# Fitting a helical minibinder to the copper chaperone PCu(A)C

How do you grip a surface made largely of flexible methionines, prolines and glycines, with a few charges among them? That is the problem posed by this site on PCu(A)C, a copper chaperone from a Xanthomonadales bacterium.

Target sequence: MNRKLAHPFALLALGAASLPLEAMEIEQAWARATPPGATLSAAFLTIRDDLGGGDRLLGATTPAAGRVELHESIMDGEMMRMRPLPDGIEIPAGGEVSLAPGGMHLMLLDLPAPLLAGQSVPLTLQFDQAGAQTVELTIRAPGEGEHGGHEHHHH

Starting binder, 87 residues: SLAEKLEAIIERLEEIAPGPKMSEIFSFAVLELQDLVDEEAGENEEVREIFEEYYEEMAKVMGEEDVSREEFIEILKKLVEKFREVQ

Structure prediction before any mutation:
């Protein structure tokens, strides 16, 4: 009689397809490059709630900054004012929130070194329900703005 | 107007006493100006080109050991004049 195979499988017949993660969809995360001697910058991104539960962004961290604060810019006549958002940013169920120049943003504070165009650094977002999510934060040159991410590679 | 908003930034900078936090104050002003330029460029791309022309001058002043408020403000005043020409 032939020897039996070395390893029996315990096969569970049920396809245990876990539902997709309830993670937020994070798009176009970028920050402004800084001139020499600068101590702060701003970062921007879009958050989309694909699964429809709703959530709240509570904060963020990055090794590129000593601290990160949630801020918004508002116009009062011709004066721009930036103020903190201590209660975070609500993401409506099934909706999206854009952190963009002139609006809500991540203020990057106490920079230990300049942010150089073309770099990427990790950014960890802290959500109330979804928990921590890490994305790539791309550093953009002056003049690239919201849509300066199109780079043509010439070889 | 972008020129008027930049004049408001200049007025605020002129009211701040010179001190050890000038680099932070200039960093914030540049961020603020970049936001204003990005908003205006949606209708007038020329303001972006004008800003980029003066960005290296601002960066040079900010990188000096003795950051000069007067030099920084003079650059911003030139920007105001240029923005008015295209508005």
């Amino acid at each position: 009689m032939n020897r039996k195979l070395a390893h029996p499988f315990a096969l569970l017949a049920l396809g245990a397809a876990s539902l997709p993660l309830e993670a937020m969809e994070i798009e176009q995360a970028w920050a402004r490059a800084t001139p020499p001697g600068a101590t702060l910058s701003a970062a921007f991104l879009t958050i989309r709630d694909d699964l429809g539960g709703g959530d709240r962004l509570l904060g963020a961290t990055t090794p590129a900054a000593g601290r990160v604060e949630l801020h918004e810019s508002i116009m009062d006549g011709e004066m721009m004012r930036m103020r903190p958002l201590p209660d975070g940013i609500e993401i409506p169920a099934g909706g999206e929130v854009s952190l963009a120049p002139g609006g809500m943003h991540l203020m990057l504070l106490d920079l230990p070194a300049p942010l150089l165009a073309g770099q990427s650094v990790p950014l960890t977002l802290q959500f109330d329900q979804a928990g921590a999510q890490t994305v790539e934060l791309t550093i953009r040159a002056p003049g690239e703005g919201e849509h300066g991410g199109h780079e043509h590679h010439h070889h | 107007s972008l020129a008027e908003k930049l004049e408001a930034i200049i007025e605020r900078l002129e009211e701040i006493a010179p001190g050890p936090k000038m680099s932070e104050i200039f960093s914030f002003a540049v961020l603020e100006l970049q936001d204003l330029v990005d908003e205006e460029a949606g209708e007038n791309e020329e303001v972006r080109e004008i800003f980029e022309e003066y960005y290296e001058e601002m960066a040079k002043v900010m990188g000096e050991e003795d950051v000069s408020r007067e030099e920084f403000i003079e650059i911003l005043k030139k920007l105001v004049e240029k923005f008015r020409e295209v508005q």

All structures and binding outcomes here are computed, with a model scoring each interface, and none is measured. Each candidate adds mutations to the template, the best binder so far, and is compared with it. Residues belong to the binder unless marked as the target's.

## 1. Glu4Asp + Leu31Phe + Arg48Gly + Tyr55Arg

This candidate is predicted to bind far worse. It cannot be placed confidently, so its contacts are unknown. In the template, Leu31 rests against target Leu40, Ser41, Ala42 and Met107, and Tyr55 against target Pro35 and Pro142. Added bulk or charge may disturb these largely nonpolar patches.

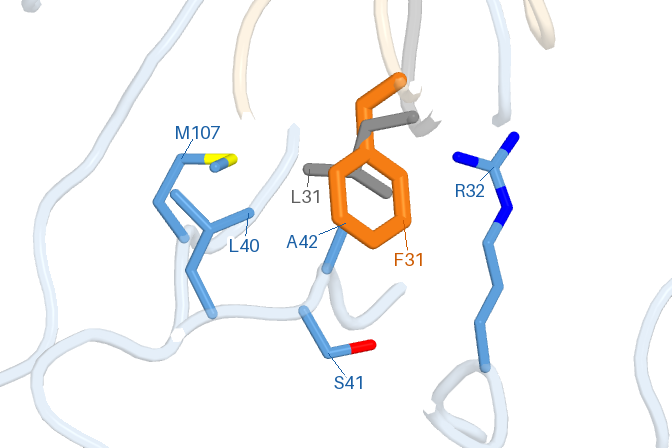
Leu31Phe near target Leu40, Ala42 and Met107, with the old side chain gray, the new one orange and target residues blue. Dashes in these pictures mark polar contacts in a single prediction; only those that persist from model to model count as bonds in the text.

## 2. Phe28Leu + Glu32Gln

Predicted binding is stronger, and this pair joins the template. Leu28 keeps the phenylalanine's contact with target Met82 but gives up target Met107. Gln32 still lies against target Met80 and adds a hydrogen bond to its backbone. An amide can donate such a bond where a carboxylate cannot, though either mutation could explain the gain.

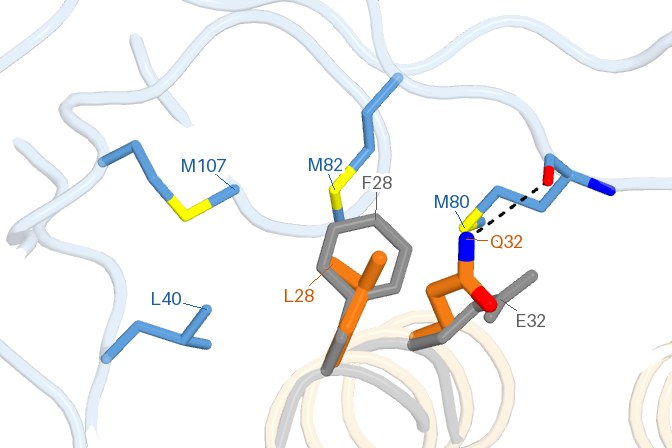
Phe28Leu + Glu32Gln beside target Met80, Met82 and Met107.

## 3. Lys5Arg + Gly63Val

By the score, this pair is inferior. Lys5 lies along target Met75 and Glu78, whereas arginine only grazes them. Val63 makes closer contact with target Pro36, but any benefit appears to be outweighed.

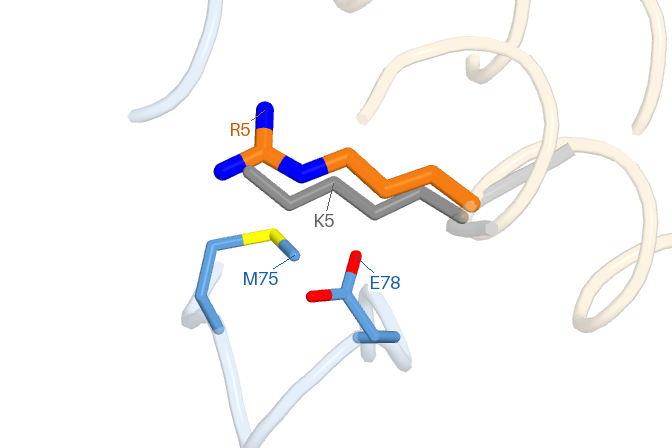
Lys5Arg with target Met75 and Glu78.

## 4. Asp38Asn + Phe51Ser + Glu52Asp + Met62Leu

Predicted binding is much weaker. Neutral Asn38 trades a salt bridge with target Arg32 for a hydrogen bond to target Glu146. Helix 3 also loosens, as Asp52 leaves target Gly143 and Leu62 merely brushes target Pro35 and Ala38. Both losses may contribute.

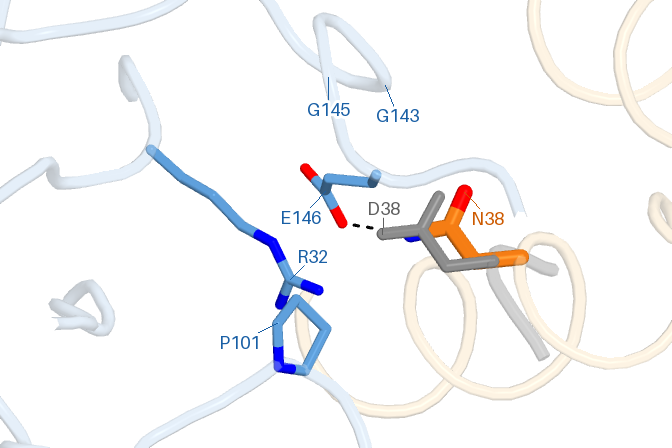
Asp38Asn near target Arg32 and Glu146.

## 5. Glu39Arg + Tyr55Asn

These mutations are predicted to make binding far worse. Tyr55 spans target Pro35 and Pro142, while asparagine keeps only the latter. Aromatic rings stack well on prolines, so losing the ring is a plausible cost. Arg39 makes little contact, but its reversed charge could also matter.

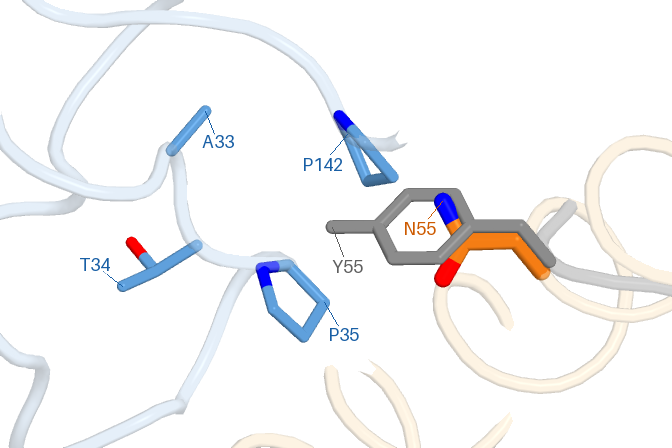
Tyr55Asn with target Pro35 and Pro142.

## 6. Lys5Arg + Arg12Met + Glu24Phe + Asp38Ala

This set is far inferior by the score. Ala38 cannot form the salt bridge to target Arg32, Arg5 disengages, and Gln32 and Leu36 stop pressing on target Met80. New backbone hydrogen bonds from Gln34 to the target, and contact between Phe24 and target Leu40, apparently cannot compensate.

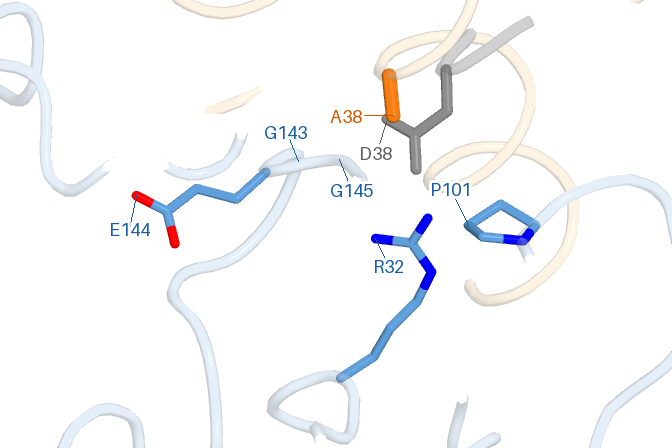
Asp38Ala near target Arg32, Gly143 and Glu144.

## 7. Glu24Tyr + Tyr55His

The candidate is predicted to bind much worse. Tyr24 settles against target Leu40, but His55, like asparagine before it, keeps target Pro142 without target Pro35. Asp35 also loses its hydrogen bond to the backbone of target Gly102. A smaller, more polar ring may be a poor substitute for tyrosine.

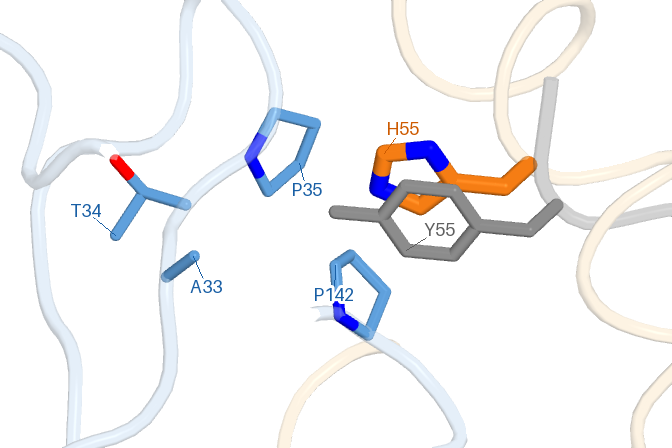
Tyr55His beside target Pro35 and Pro142.

## 8. Ser27Thr + Leu36Met + Gly42Asn + Gly63Pro

Here predicted binding is far weaker. Thr27 lacks serine's hydrogen bond to the backbone of target Thr39, Met36 lets go of target Met80, and Lys5 loses its contacts. Although Pro63 meets target Pro36, such scattered losses suggest a shifted fit.

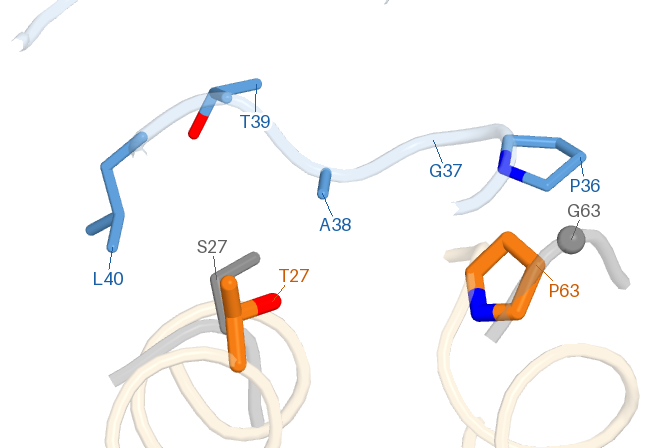
Ser27Thr + Gly63Pro along target Pro36 through Leu40.

## 9. Glu4Met + Arg48Tyr

Predicted binding is about the same, so the template stays. Met4 keeps contact with target Glu78 while removing a like charge beside it, and Tyr48 only skims target Gly143, where arginine rested. These effects may be small or may cancel.

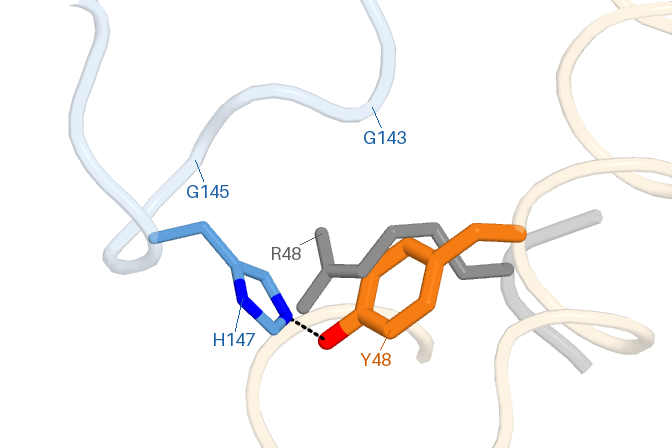
Arg48Tyr near target Gly143, Gly145 and His147.

## 10. Glu24Thr + Gly42Lys + Glu43Thr + Met62Ile

This candidate is superior by the score and becomes the template. The contacts do not readily explain why. Ile62 keeps target Pro35 and Leu28 gains target Leu40, but Ser23 and Ser27 lose their hydrogen bonds to the target backbone. Thr24 hardly engages, and Lys42 and Thr43 make no lasting contact. A less negative binder might suit the site's glutamates.

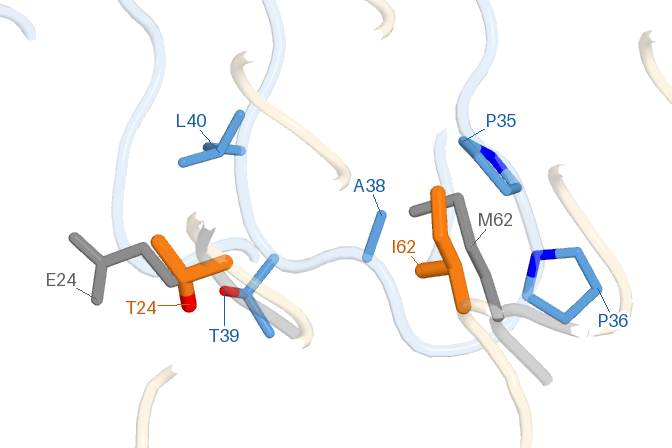
Met62Ile + Glu24Thr with target Pro35, Ala38, Thr39 and Leu40.

## 11. Leu36Asn + Asp38Tyr + Phe51Trp + Glu52Asp

The set is predicted to bind far worse, and no reliable complex emerges. It removes both the leucine that meets target Met80 and one carboxylate paired with target Arg32. Either could be costly, as could the bulkier Trp51.

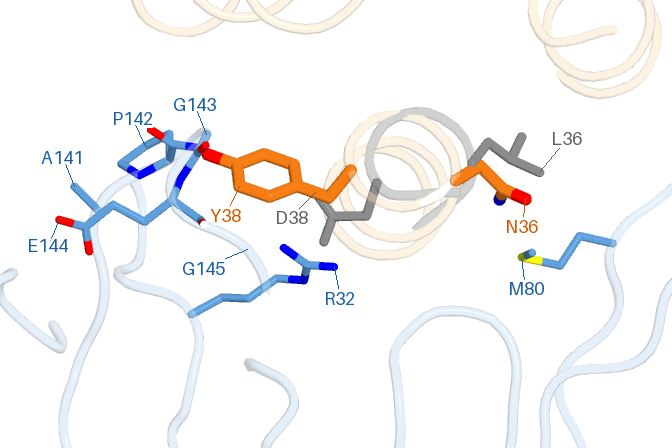
Asp38Tyr + Leu36Asn laid onto the template's pose, near target Arg32 and Met80.

## 12. Glu4Leu + Ser23Glu + Phe51Trp + Glu52Ala

Much weaker predicted binding follows, although the contacts change only modestly. Leu4 stays on target Glu78, Glu23 reaches target Gly37, and Trp51 remains peripheral. Ala52 loses target Gly143 and Asp38 loses target Pro101. No single cause stands out.

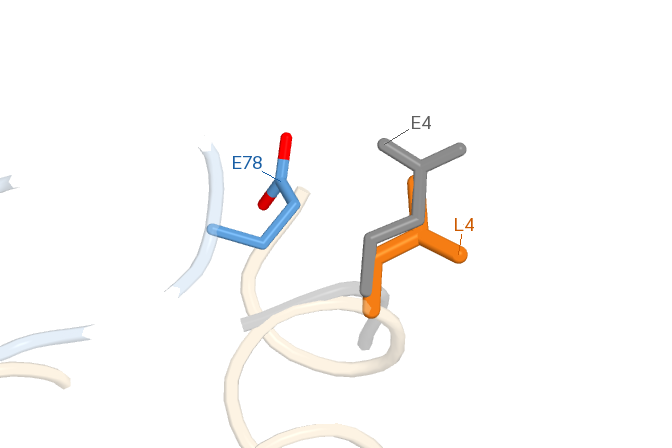
Glu4Leu beside target Glu78.

## 13. Arg12His + Leu31Phe + Glu45Asn + Glu49Asn

By the score this candidate is far inferior, and its placement is uncertain. In the template, Arg12 hydrogen-bonds to the backbone of target Met80 and Leu31 meets target Leu40 and Ser41. The two glutamates scarcely engage, making positions 12 and 31 the likelier causes.

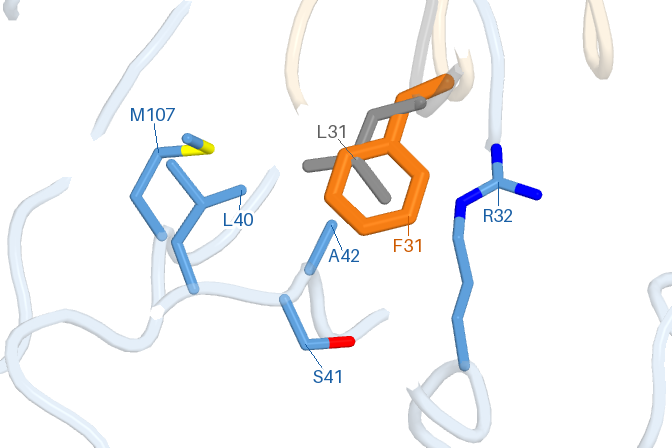
Leu31Phe with target Leu40, Ser41 and Met107.

## 14. Val30Leu + Glu39Val

This pair is predicted to bind better and is carried forward. Val30 makes no consistent contact, but the longer leucine reaches target Pro35. Val39 sheds a negative charge and lightly touches target Pro101 and Gly102. Extra nonpolar contact is a reasonable explanation, though neither mutation is tested alone.

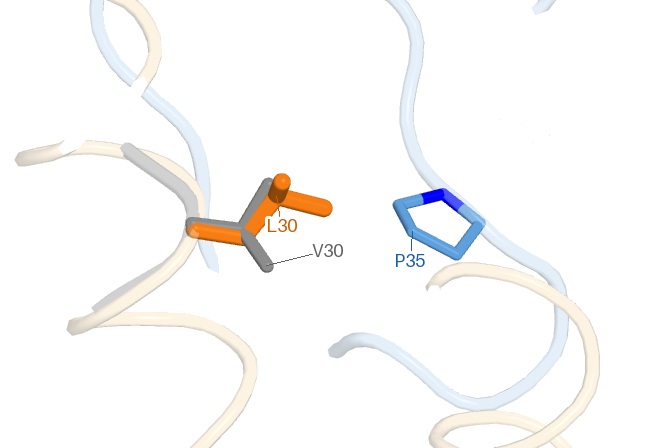
Val30Leu beside target Pro35.

## 15. Ala8Val + Arg48His

Predicted binding is essentially unchanged, and the template stands. Val8 keeps target Glu78 and adds target Met79, while His48 stays against target Gly143 and gains a hydrogen bond to its backbone. Such additions seem to be worth little here.

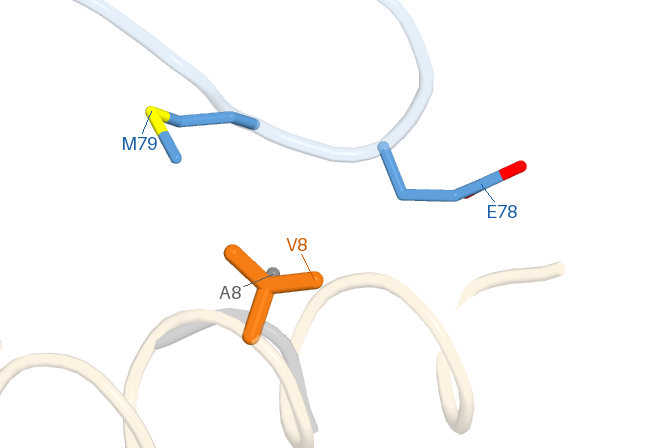
Ala8Val with target Glu78 and Met79.

## 16. Ser1Gly + Gly63Ala

The pair is roughly level with the template by the score and is not kept. Position 1 only grazes target Glu78 either way. Ala63 rests on target Pro36, as valine and proline did, again with no net gain.

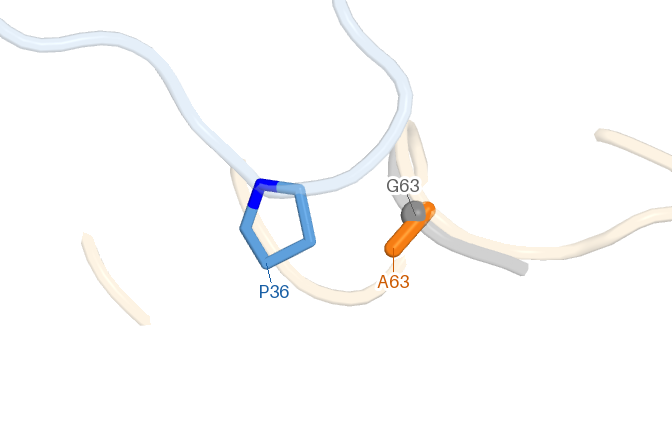
Gly63Ala next to target Pro36.

## 17. Leu28Met + Leu31Phe

Predicted binding is weaker. Met28 extends from target Met82 to target Leu40 and Met107. Phe31 exchanges target Leu40 and Ser41 for target Ala42, Met82 and His105, while Gln32 loses its hydrogen bond to target Met80. The larger ring may reseat helix 2, giving more contacts but a poorer fit.

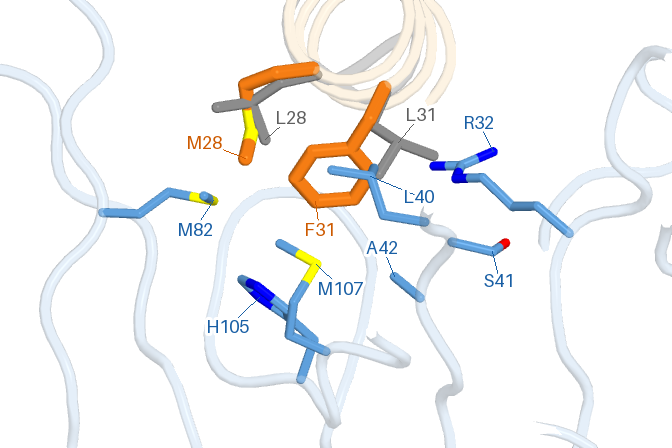
Leu31Phe + Leu28Met among target Leu40, Met82, His105 and Met107.

## What this target wants

The best design is candidate 14, predicted to bind far better than the start. It carries Glu24Thr + Phe28Leu + Val30Leu + Glu32Gln + Glu39Val + Gly42Lys + Glu43Thr + Met62Ile.

Final sequence: SLAEKLEAIIERLEEIAPGPKMSTIFSLALLQLQDLVDVEAKTNEEVREIFEEYYEEMAKVIGEEDVSREEFIEILKKLVEKFREVQ

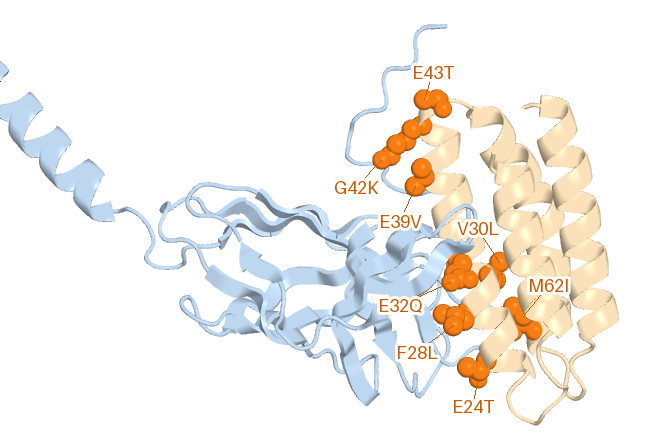
The final complex, with the target pale blue, the binder pale orange and side chains that differ from the start as orange spheres.

Because the mutations come in groups, preferences at single positions are inferences. Helix 2 carries most of the interface. There the predictions favor leucines at 28, 31 and 36 against the target's methionine-rich strands, and another at 30 reaching target Pro35. They also favor aspartates at 35 and 38 paired with target Arg32, and Gln32, joined by Arg12 from helix 1, bonding to the backbone of target Met80. On helix 3, they favor aromatic Tyr55 and aliphatic Ile62 against target Pro142 and Pro35, respectively.

The predictions argue against phenylalanine at 31, removing the charge at 38, or replacing Tyr55 with a smaller polar or charged residue. Extra contacts at 8, 48 and 63 show no clear benefit. Overall, they favor medium-sized nonpolar side chains that fit without displacing the central salt bridges and hydrogen bonds.